In the middle of the site sits a phenylalanine on a strand whose backbone is free to pair with a binder, flanked by a lysine on the same strand and a helix lined with methionine, isoleucine and leucine. The target is a vWA domain-containing protein from the archaeon Vulcanisaeta, and the sequence shown may be only one domain of it. The binder is a nanobody. Everything reported here, structures and outcomes alike, is computed from a model's confidence in the interface, not measured.

Target sequence: MLTRSRSNSKHVICVTDGRTVNSSMCIKEAVKLRRSGTTISTIAIGENSDDELLMRLSKIGGGLFIKISSIHDLGKALIMDKLHSI

Starting nanobody: QVQLVETGGGLVQPGGSLRLSCAASGFTSSYALMGWARQVPGKGLEWVSYILANGSISYQDSVKGRFTISRDNAKSTVYLQMNSLKPEDTAVYYCATLTRLGGPYSYRFSWGQGTQVTVSS

Co-folded model of the target and the binder:
């Protein structure tokens, strides 16, 4: 399972190509971050990612959920997240 | 999945023009965003221009007034007319799309293989 986070001031990007057994802990951390003023976007890679969890995390965090087919697109997807409004 | 094919790149002298085209296939033509980014040698990726579903258009400051983005929804195609080209416009240009998924603020991102634009005397 590949999971990555990038932080830029008050914005966190969570990236994964898999699933986690600790969904409730991820949600708890997302709520904690949101309360501190941090926004959260999520990026799902491939067809085996936990899209429901990632969508929920981005909803909690006030950011985007972005799905990509391959890790080779990750750099491009990160600049997509910099867009203000879709 | 959406497949994207960029065409129209090439070698041009400073002050010249090129028109990039990007045809999207394998999905419906209802896109939340269609646009262009570029990978400049020795620098990172940067957005150049995009069109949102509601018709709103954005340009990077360095290309405003020189580049024009447009689309043909019937052909699922987005274009970038590039005029008054400068050496600093030299880059691989990538077409990009966002397709809405079932939830709010949720998107599938698709990206082409790129087309080279070289501006040199």
């Amino acid at each position: 399972m590949l999971t990555r986070s990038r932080s830029n001031s008050k914005h966190v990007i969570c990236v994964t190509d898999g699933r986690t057994v600790n969904s409730s802990m991820c949600i708890k951390e997302a709520v904690k971050l949101r309360r501190s003023g941090t926004t959260i976007s999520t990026i799902a890679i491939g067809e085996n990612s936990d899209d429901e969890l990632l969508m929920r995390l981005s909803k909690i965090g006030g950011g985007l959920f972005i799905k990509i087919s391959s890790i080779h697109d990750l750099g491009k997807a990160l600049i997509m997240d910099k867009l203000h409004s879709i | 999945q959406v497949q994207l094919v960029e065409t129209g790149g090439g070698l041009v002298q400073p002050g010249g023009s090129l028109r990039l085209s990007c045809a999207a296939s394998g999905f419906t033509s209802s896109y939340a965003l269609m646009g262009w980014a570029r990978q400049v040698p020795g620098k990172g990726l940067e957005w150049v221009s995009y069109i949102l579903a509601n018709g709103s258009i954005s340009y990077q400051d360095s290309v405003k007034g020189r580049f024009t983005i447009s689309r043909d929804n019937a052909k699922s195609t987005v274009y970038l007319q590039m005029n008054s080209l400068k050496p600093e416009d030299t880059a691989v240009y990538y077409c990009a799309t966002l397709t809405r998924l079932g939830g709010p603020y949720s998107y599938r991102f698709s990206w082409g293989q790129g087309t080279q634009v070289t501006v040199s005397s």

Residues are numbered sequentially along each chain. In the starting model, the binder's third loop (CDR3) lies along the target strand, where the backbones of Tyr105, Tyr107 and Phe109 hydrogen-bond with those of the target's Phe65 and Lys67. Binder residues Leu33, Leu45, Trp47 and Leu98 cover the neighboring helix around Ile79 and Met80, and Tyr50 in CDR2 rests against Leu83.

Here Phe109Leu, in CDR3, is predicted to raise binding. Phe109 sits against the target's Ile68, Lys76, Ala77 and Met80 while its backbone pairs with Lys67. Leu109 keeps all of these contacts and adds Ile66, although Tyr107 loses its contact with Ile86. A smaller, aliphatic side chain probably suits this greasy pocket better. The variant becomes the current lead.

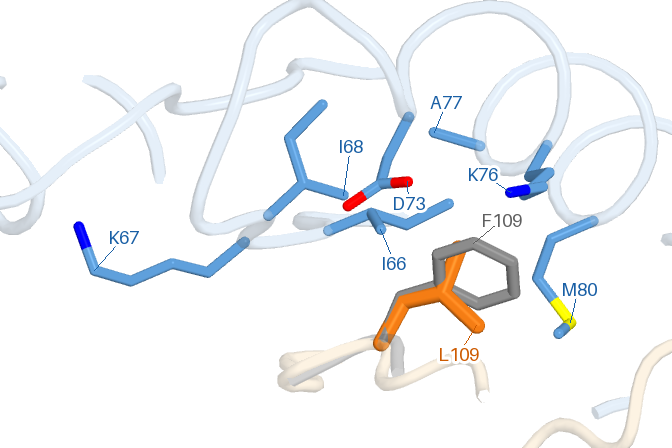
Close-up of Phe109Leu, with the old side chain in gray, the new one in orange and target residues including Ile66, Ile68, Ala77 and Met80 in blue. Only one of the repeated predictions is pictured each time, with dashes for its possible hydrogen bonds; the text follows the consensus of the predictions, so the two can differ.

Two changes are made to the binder: Tyr50Trp in CDR2 and Arg108Thr in CDR3. The predicted outcome for binding is a steep decline. Tyr50 had rested on the target's Leu83 and Arg108 on Lys67; with both replaced, the model finds no placement it trusts. The bulkier tryptophan may crowd its surroundings, but the two changes are not separated. The lead stands.

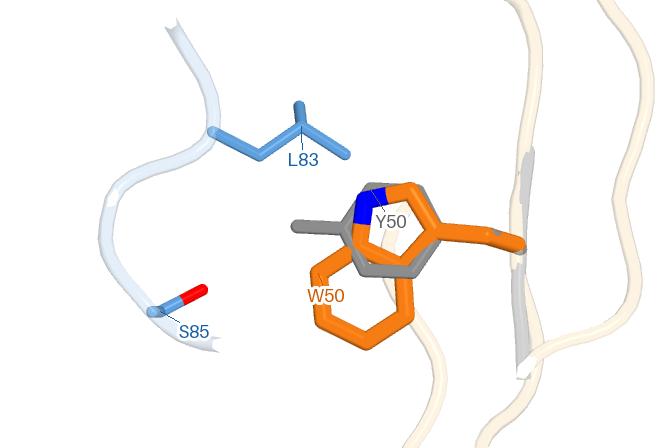
Close-up of Tyr50Trp, laid onto the earlier design's pose, near the target's Leu83 and Ser85.

Binding of this binder to the target, given Leu52Ile, Leu101Phe, Tyr105Gly and Ser106Asp, is predicted to drop sharply. In the lead, Leu101 and Ser106 touch the target's Met55 and Phe65, Tyr105 covers Leu64 and pairs with the backbone of Phe65, and Leu52 has no steady contact. The variant has no reliable interface. Glycine removes a whole side chain and aspartate puts charge beside a hydrophobic patch, which plausibly hurts, though no single change can be blamed. The lead is retained.

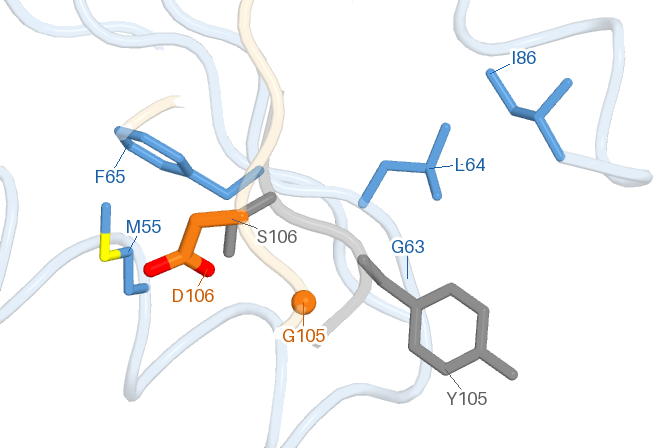
Close-up of Tyr105Gly and Ser106Asp, laid onto the earlier design's pose, near the target's Met55, Leu64 and Phe65.

Introducing Leu33Val in CDR1 and Ser106Lys in CDR3 is predicted to lower binding to the target by a wide margin. Leu33 reaches the target's Met80, and Ser106 lies against Met55 and Phe65; neither contact can be traced with confidence afterwards. A long, charged lysine is an awkward neighbor for Met55 and Phe65, and valine is shorter than leucine, but their shares in the loss are unknown. The variant is set aside.

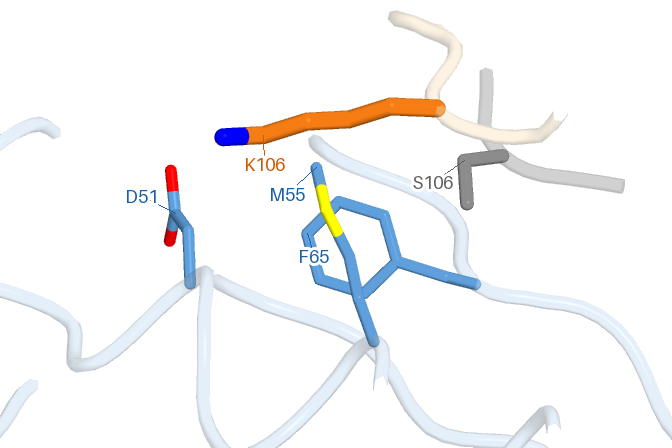
Close-up of Ser106Lys, laid onto the earlier design's pose, near the target's Asp51, Met55 and Phe65.

Taken together, Leu33Trp, Leu98Arg, Tyr105Ile and Ser106Trp appear to disfavor binding strongly in the prediction. Leu33 and Leu98 both cover the target's Met80, while Tyr105 and Ser106 cover Leu64, Met55 and Phe65. The new binding mode is too uncertain to read. Arginine brings charge to a spot where leucine met methionine, and two tryptophans add much bulk, so a poor fit is a reasonable inference. The lead does not change.

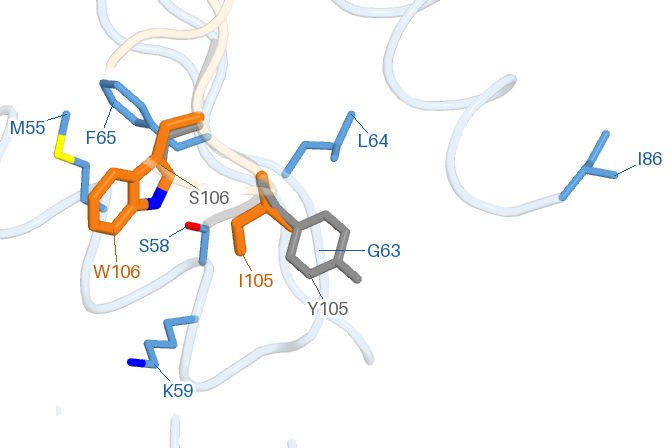
Close-up of Tyr105Ile and Ser106Trp near the target's Met55, Lys59, Leu64 and Phe65.

Tyr107Asn, a single CDR3 change, is predicted to be highly unfavorable for binding. Tyr107 pairs through its backbone with the target's Phe65 and Lys67, and the variant has no dependable pose in which to look for that pairing. Since asparagine has a backbone too, the loss suggests that the large aromatic side chain matters, but the recorded contacts do not show how. The lead keeps Tyr107.

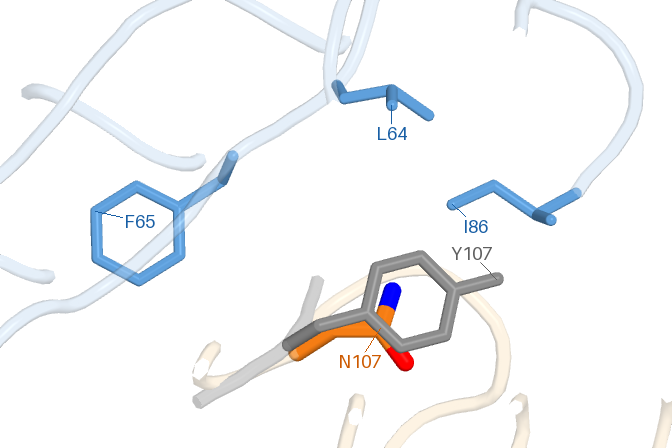
Close-up of Tyr107Asn, laid onto the earlier design's pose, near the target's Leu64, Phe65 and Ile86.

Here Arg108Tyr, combined with the reversal Leu109Phe, is predicted to lower binding. Tyr108 still lies on the target's Lys67, as Arg108 did. Phe109 keeps its backbone pairing with Lys67 and its contacts with Ile68, Lys76, Ala77 and Met80, but gives up Ile66. This agrees with the earlier preference for leucine at 109, though the change at 108 may contribute. The lead remains.

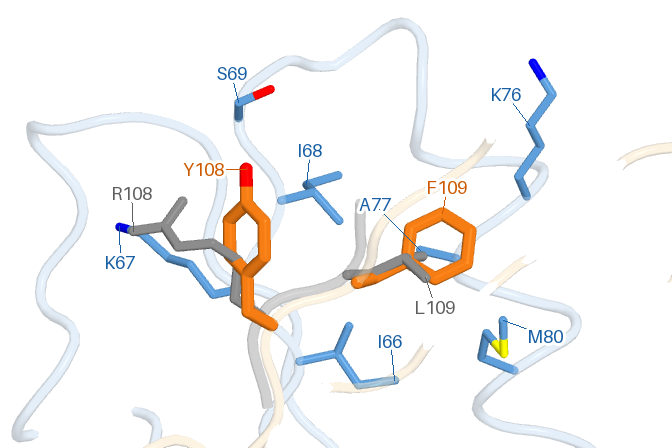
Close-up of Arg108Tyr and Leu109Phe near the target's Ile66, Lys67, Ile68 and Met80.

Two changes are made to the binder: Tyr50Glu in CDR2 and Tyr105Glu in CDR3. The predicted outcome for binding is a large improvement. Where Tyr50 only touched the target's Leu83, Glu50 forms a salt bridge with Arg4 and a hydrogen bond to His84. Glu105 keeps Leu64 and the backbone pairing with Phe65, and its side chain adds a hydrogen bond to the backbone of Met1. Leu33 also gains His84, while Trp47 loses a hydrogen bond to the backbone of Ile79. Acid facing Arg4 is a natural charge match, though the pair shares the credit. This variant is the new lead.

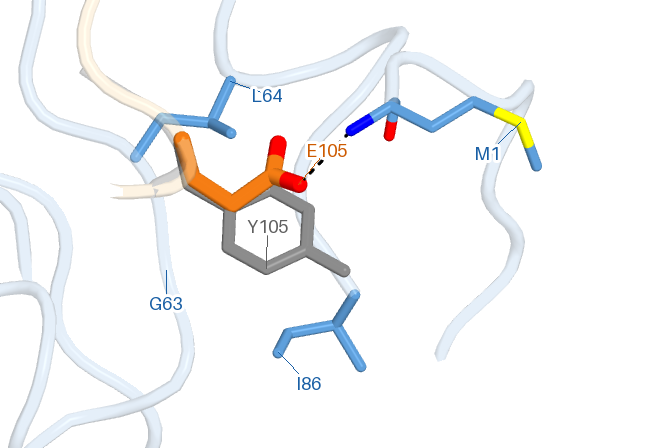
Close-up of Tyr105Glu near the target's Met1, Gly63 and Leu64.

Binding of this binder to the target, given Glu105Asn, is predicted to stay level. Asn105 gives up the side-chain hydrogen bond to the backbone of the target's Met1 but keeps Leu64 and the backbone pairing with Phe65. The Met1 bond therefore seems to be worth little. With no gain, Glu105 stays in the lead.

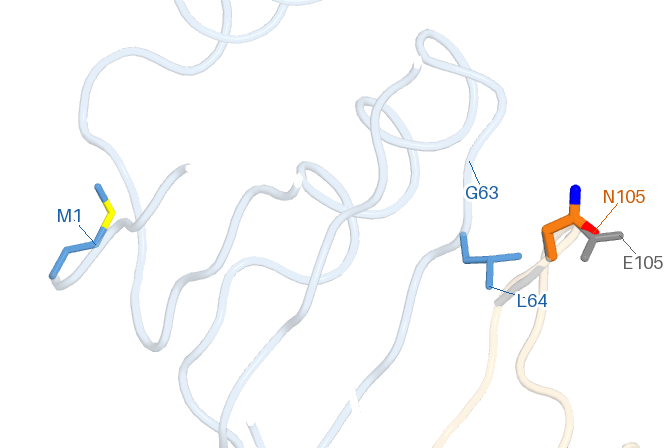
Close-up of Glu105Asn near the target's Met1, Gly63 and Leu64.

Introducing Ser58Pro, Ser106Ala, Tyr107Asp and Leu109Phe is predicted to lower binding to the target severely. Tyr107 now touches the target's Leu2 as well as pairing with Phe65 and Lys67, Leu109 sits against Ile68, Lys76 and Ala77, and Ser58 only grazes Arg4. None of this survives in a pose worth trusting. Replacing Tyr107 with a small, charged residue is a likely contributor, since asparagine alone also fails there. The lead holds.

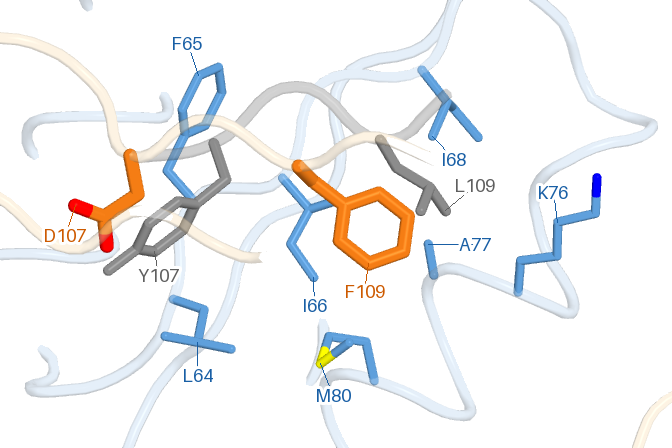
Close-up of Tyr107Asp and Leu109Phe near the target's Phe65, Ile66, Ile68 and Ala77.

Taken on its own, Ser58Trp in CDR2 appears to be binding-neutral in the prediction. Ser58 has only a marginal contact with the target's Arg4; Trp58 lies firmly against it, and Glu50 also packs more closely on that arginine. A large aromatic ring can cover an arginine side chain, yet the added contact earns no clear benefit. The lead retains Ser58.

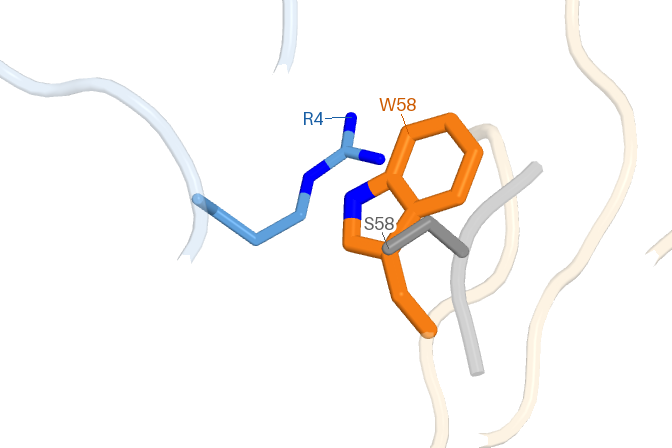
Close-up of Ser58Trp near the target's Arg4.

Ala32Arg, Arg100Ile, Pro104Phe and Leu109Lys are, as a set, predicted to be unfavorable for binding. The binder moves to a different pose: Lys109 meets the target's Ile13 and forms a salt bridge with Asp81, and Phe104 leaves Lys59 for Cys26 and Glu29. Lysine is poorly suited to the hydrophobic pocket that Leu109 filled, which may encourage the move, but the four changes are not separated. The variant is not kept.

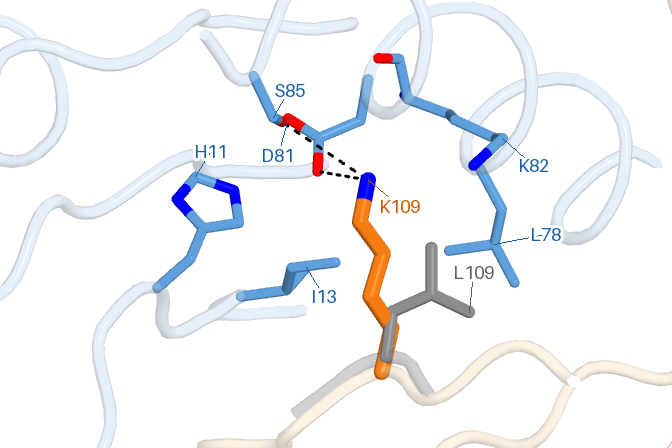
Close-up of Leu109Lys, with the old binder laid onto the new pose, near the target's Ile13, Leu78 and Asp81.

Here Glu50Tyr and Arg108Glu are predicted to lower binding drastically. The first removes the acid that holds the target's Arg4 and His84; the second puts an acid near Lys67, where opposite charge might have been expected to help. No credible interface remains. Losing the Arg4 salt bridge is the likelier cause, though this pairing cannot prove it. The lead is unchanged.

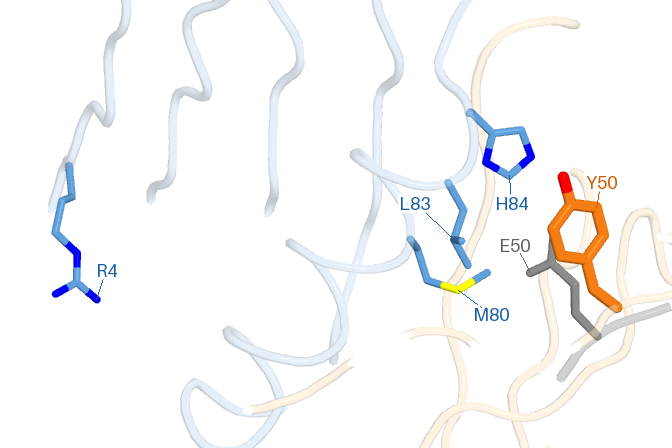
Close-up of Glu50Tyr near the target's Arg4, Met80, Leu83 and His84.

Four changes are made to the binder: Leu52Ile, Leu101Asn, Glu105Arg and Ser106Val. The predicted outcome for binding is a decline. Ile52 loses the target's Leu2, and Asn101 has only a faint hold on Met55 and Phe65. Arg105 swaps the Met1 bond for side-chain hydrogen bonds to the backbones of Gly63 and Ser85, and Val106 keeps its contacts. Polar asparagine is a weak substitute for leucine on this hydrophobic patch, which may explain part of the loss. The lead stays in place.

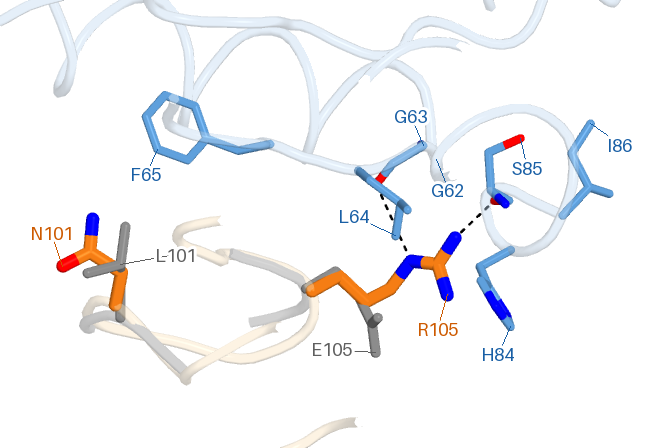
Close-up of Leu101Asn and Glu105Arg near the target's Gly63, Leu64, Phe65 and Ser85.

Binding of this binder to the target, given Tyr31Leu, Ser58Trp, Glu105Asn and Arg108Tyr, is predicted to rise. Trp58 covers the target's Arg4, Asn105 keeps Leu64 and the Phe65 pairing, and Tyr108 replaces Arg108 on Lys67. Residue 31 has no steady contact before or after. Ser58Trp and Glu105Asn are each neutral alone, so the gain must involve Tyr31Leu, Arg108Tyr or the combination. Removing a positive charge beside Lys67 is one plausible reason. This variant becomes the lead.

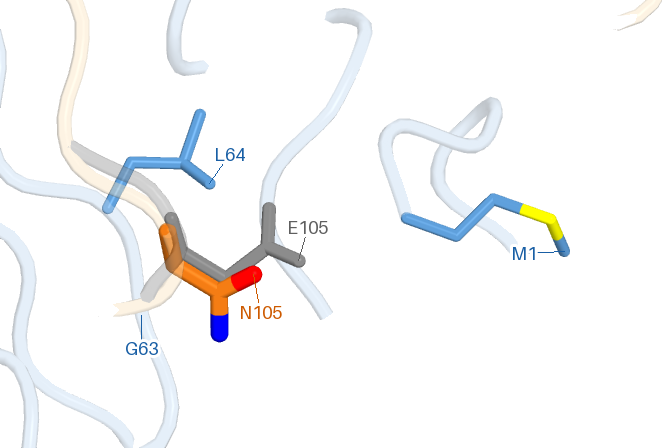
Close-up of Glu105Asn near the target's Met1, Gly63 and Leu64.

Introducing Leu31Tyr, Glu50Tyr, Trp58Ser and Tyr108Arg is predicted to lower binding to the target. The pose shifts. Tyr50 returns to the target's Leu83, so the salt bridge with Arg4 and the hydrogen bond to His84 disappear, and Ser58 no longer holds Arg4. Arg108 still reaches Lys67, and Tyr94 gains Lys76. Losing the charge match at Arg4 is the simplest explanation, with the other three changes as possible contributors. The lead is not replaced.

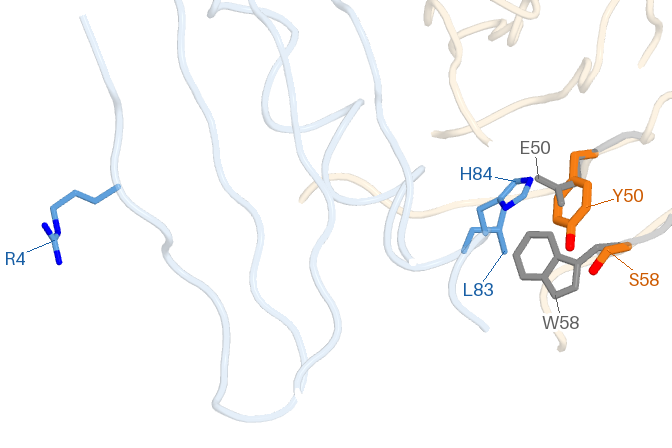
Close-up of Glu50Tyr and Trp58Ser near the target's Arg4, Leu83 and His84.

The best design overall is therefore the variant that joins Tyr31Leu, Ser58Trp, Glu105Asn and Arg108Tyr to the earlier Phe109Leu and Tyr50Glu. It is predicted to bind far better than the starting nanobody, through a confidently modelled interface.

Final nanobody: QVQLVETGGGLVQPGGSLRLSCAASGFTSSLALMGWARQVPGKGLEWVSEILANGSIWYQDSVKGRFTISRDNAKSTVYLQMNSLKPEDTAVYYCATLTRLGGPNSYYLSWGQGTQVTVSS

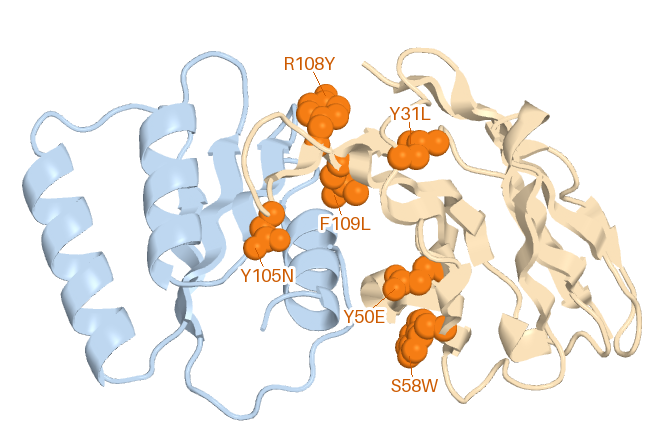
The whole final complex, with the target in pale blue, the binder in pale orange and the side chains that differ from the start as orange spheres.

What this target wants, as far as the predictions show, is a CDR3 that pairs with the strand at Phe65 and Lys67, hydrophobic cover for the helix beside it, and an acid for Arg4. The predictions favor glutamate at 50: tyrosine and tryptophan there appear only in weaker variants, always alongside other changes. They favor tyrosine at 107, where asparagine alone is enough to undo the interface. At 109 they favor leucine over phenylalanine, while lysine appears only in a weaker variant with a different pose.

Leucine is best kept at 33, 98 and 101, facing Met80, Met55 and Phe65, and the small serine at 106, though every alternative there was tried in company. Position 105 tolerates glutamate or asparagine equally, and 58 accepts serine or tryptophan. At 108, tyrosine is part of the best design, but its own effect is unresolved. The changes to avoid are charge set against the hydrophobic patches, loss of the acid near Arg4, and any replacement of Tyr107 by a small polar or charged residue.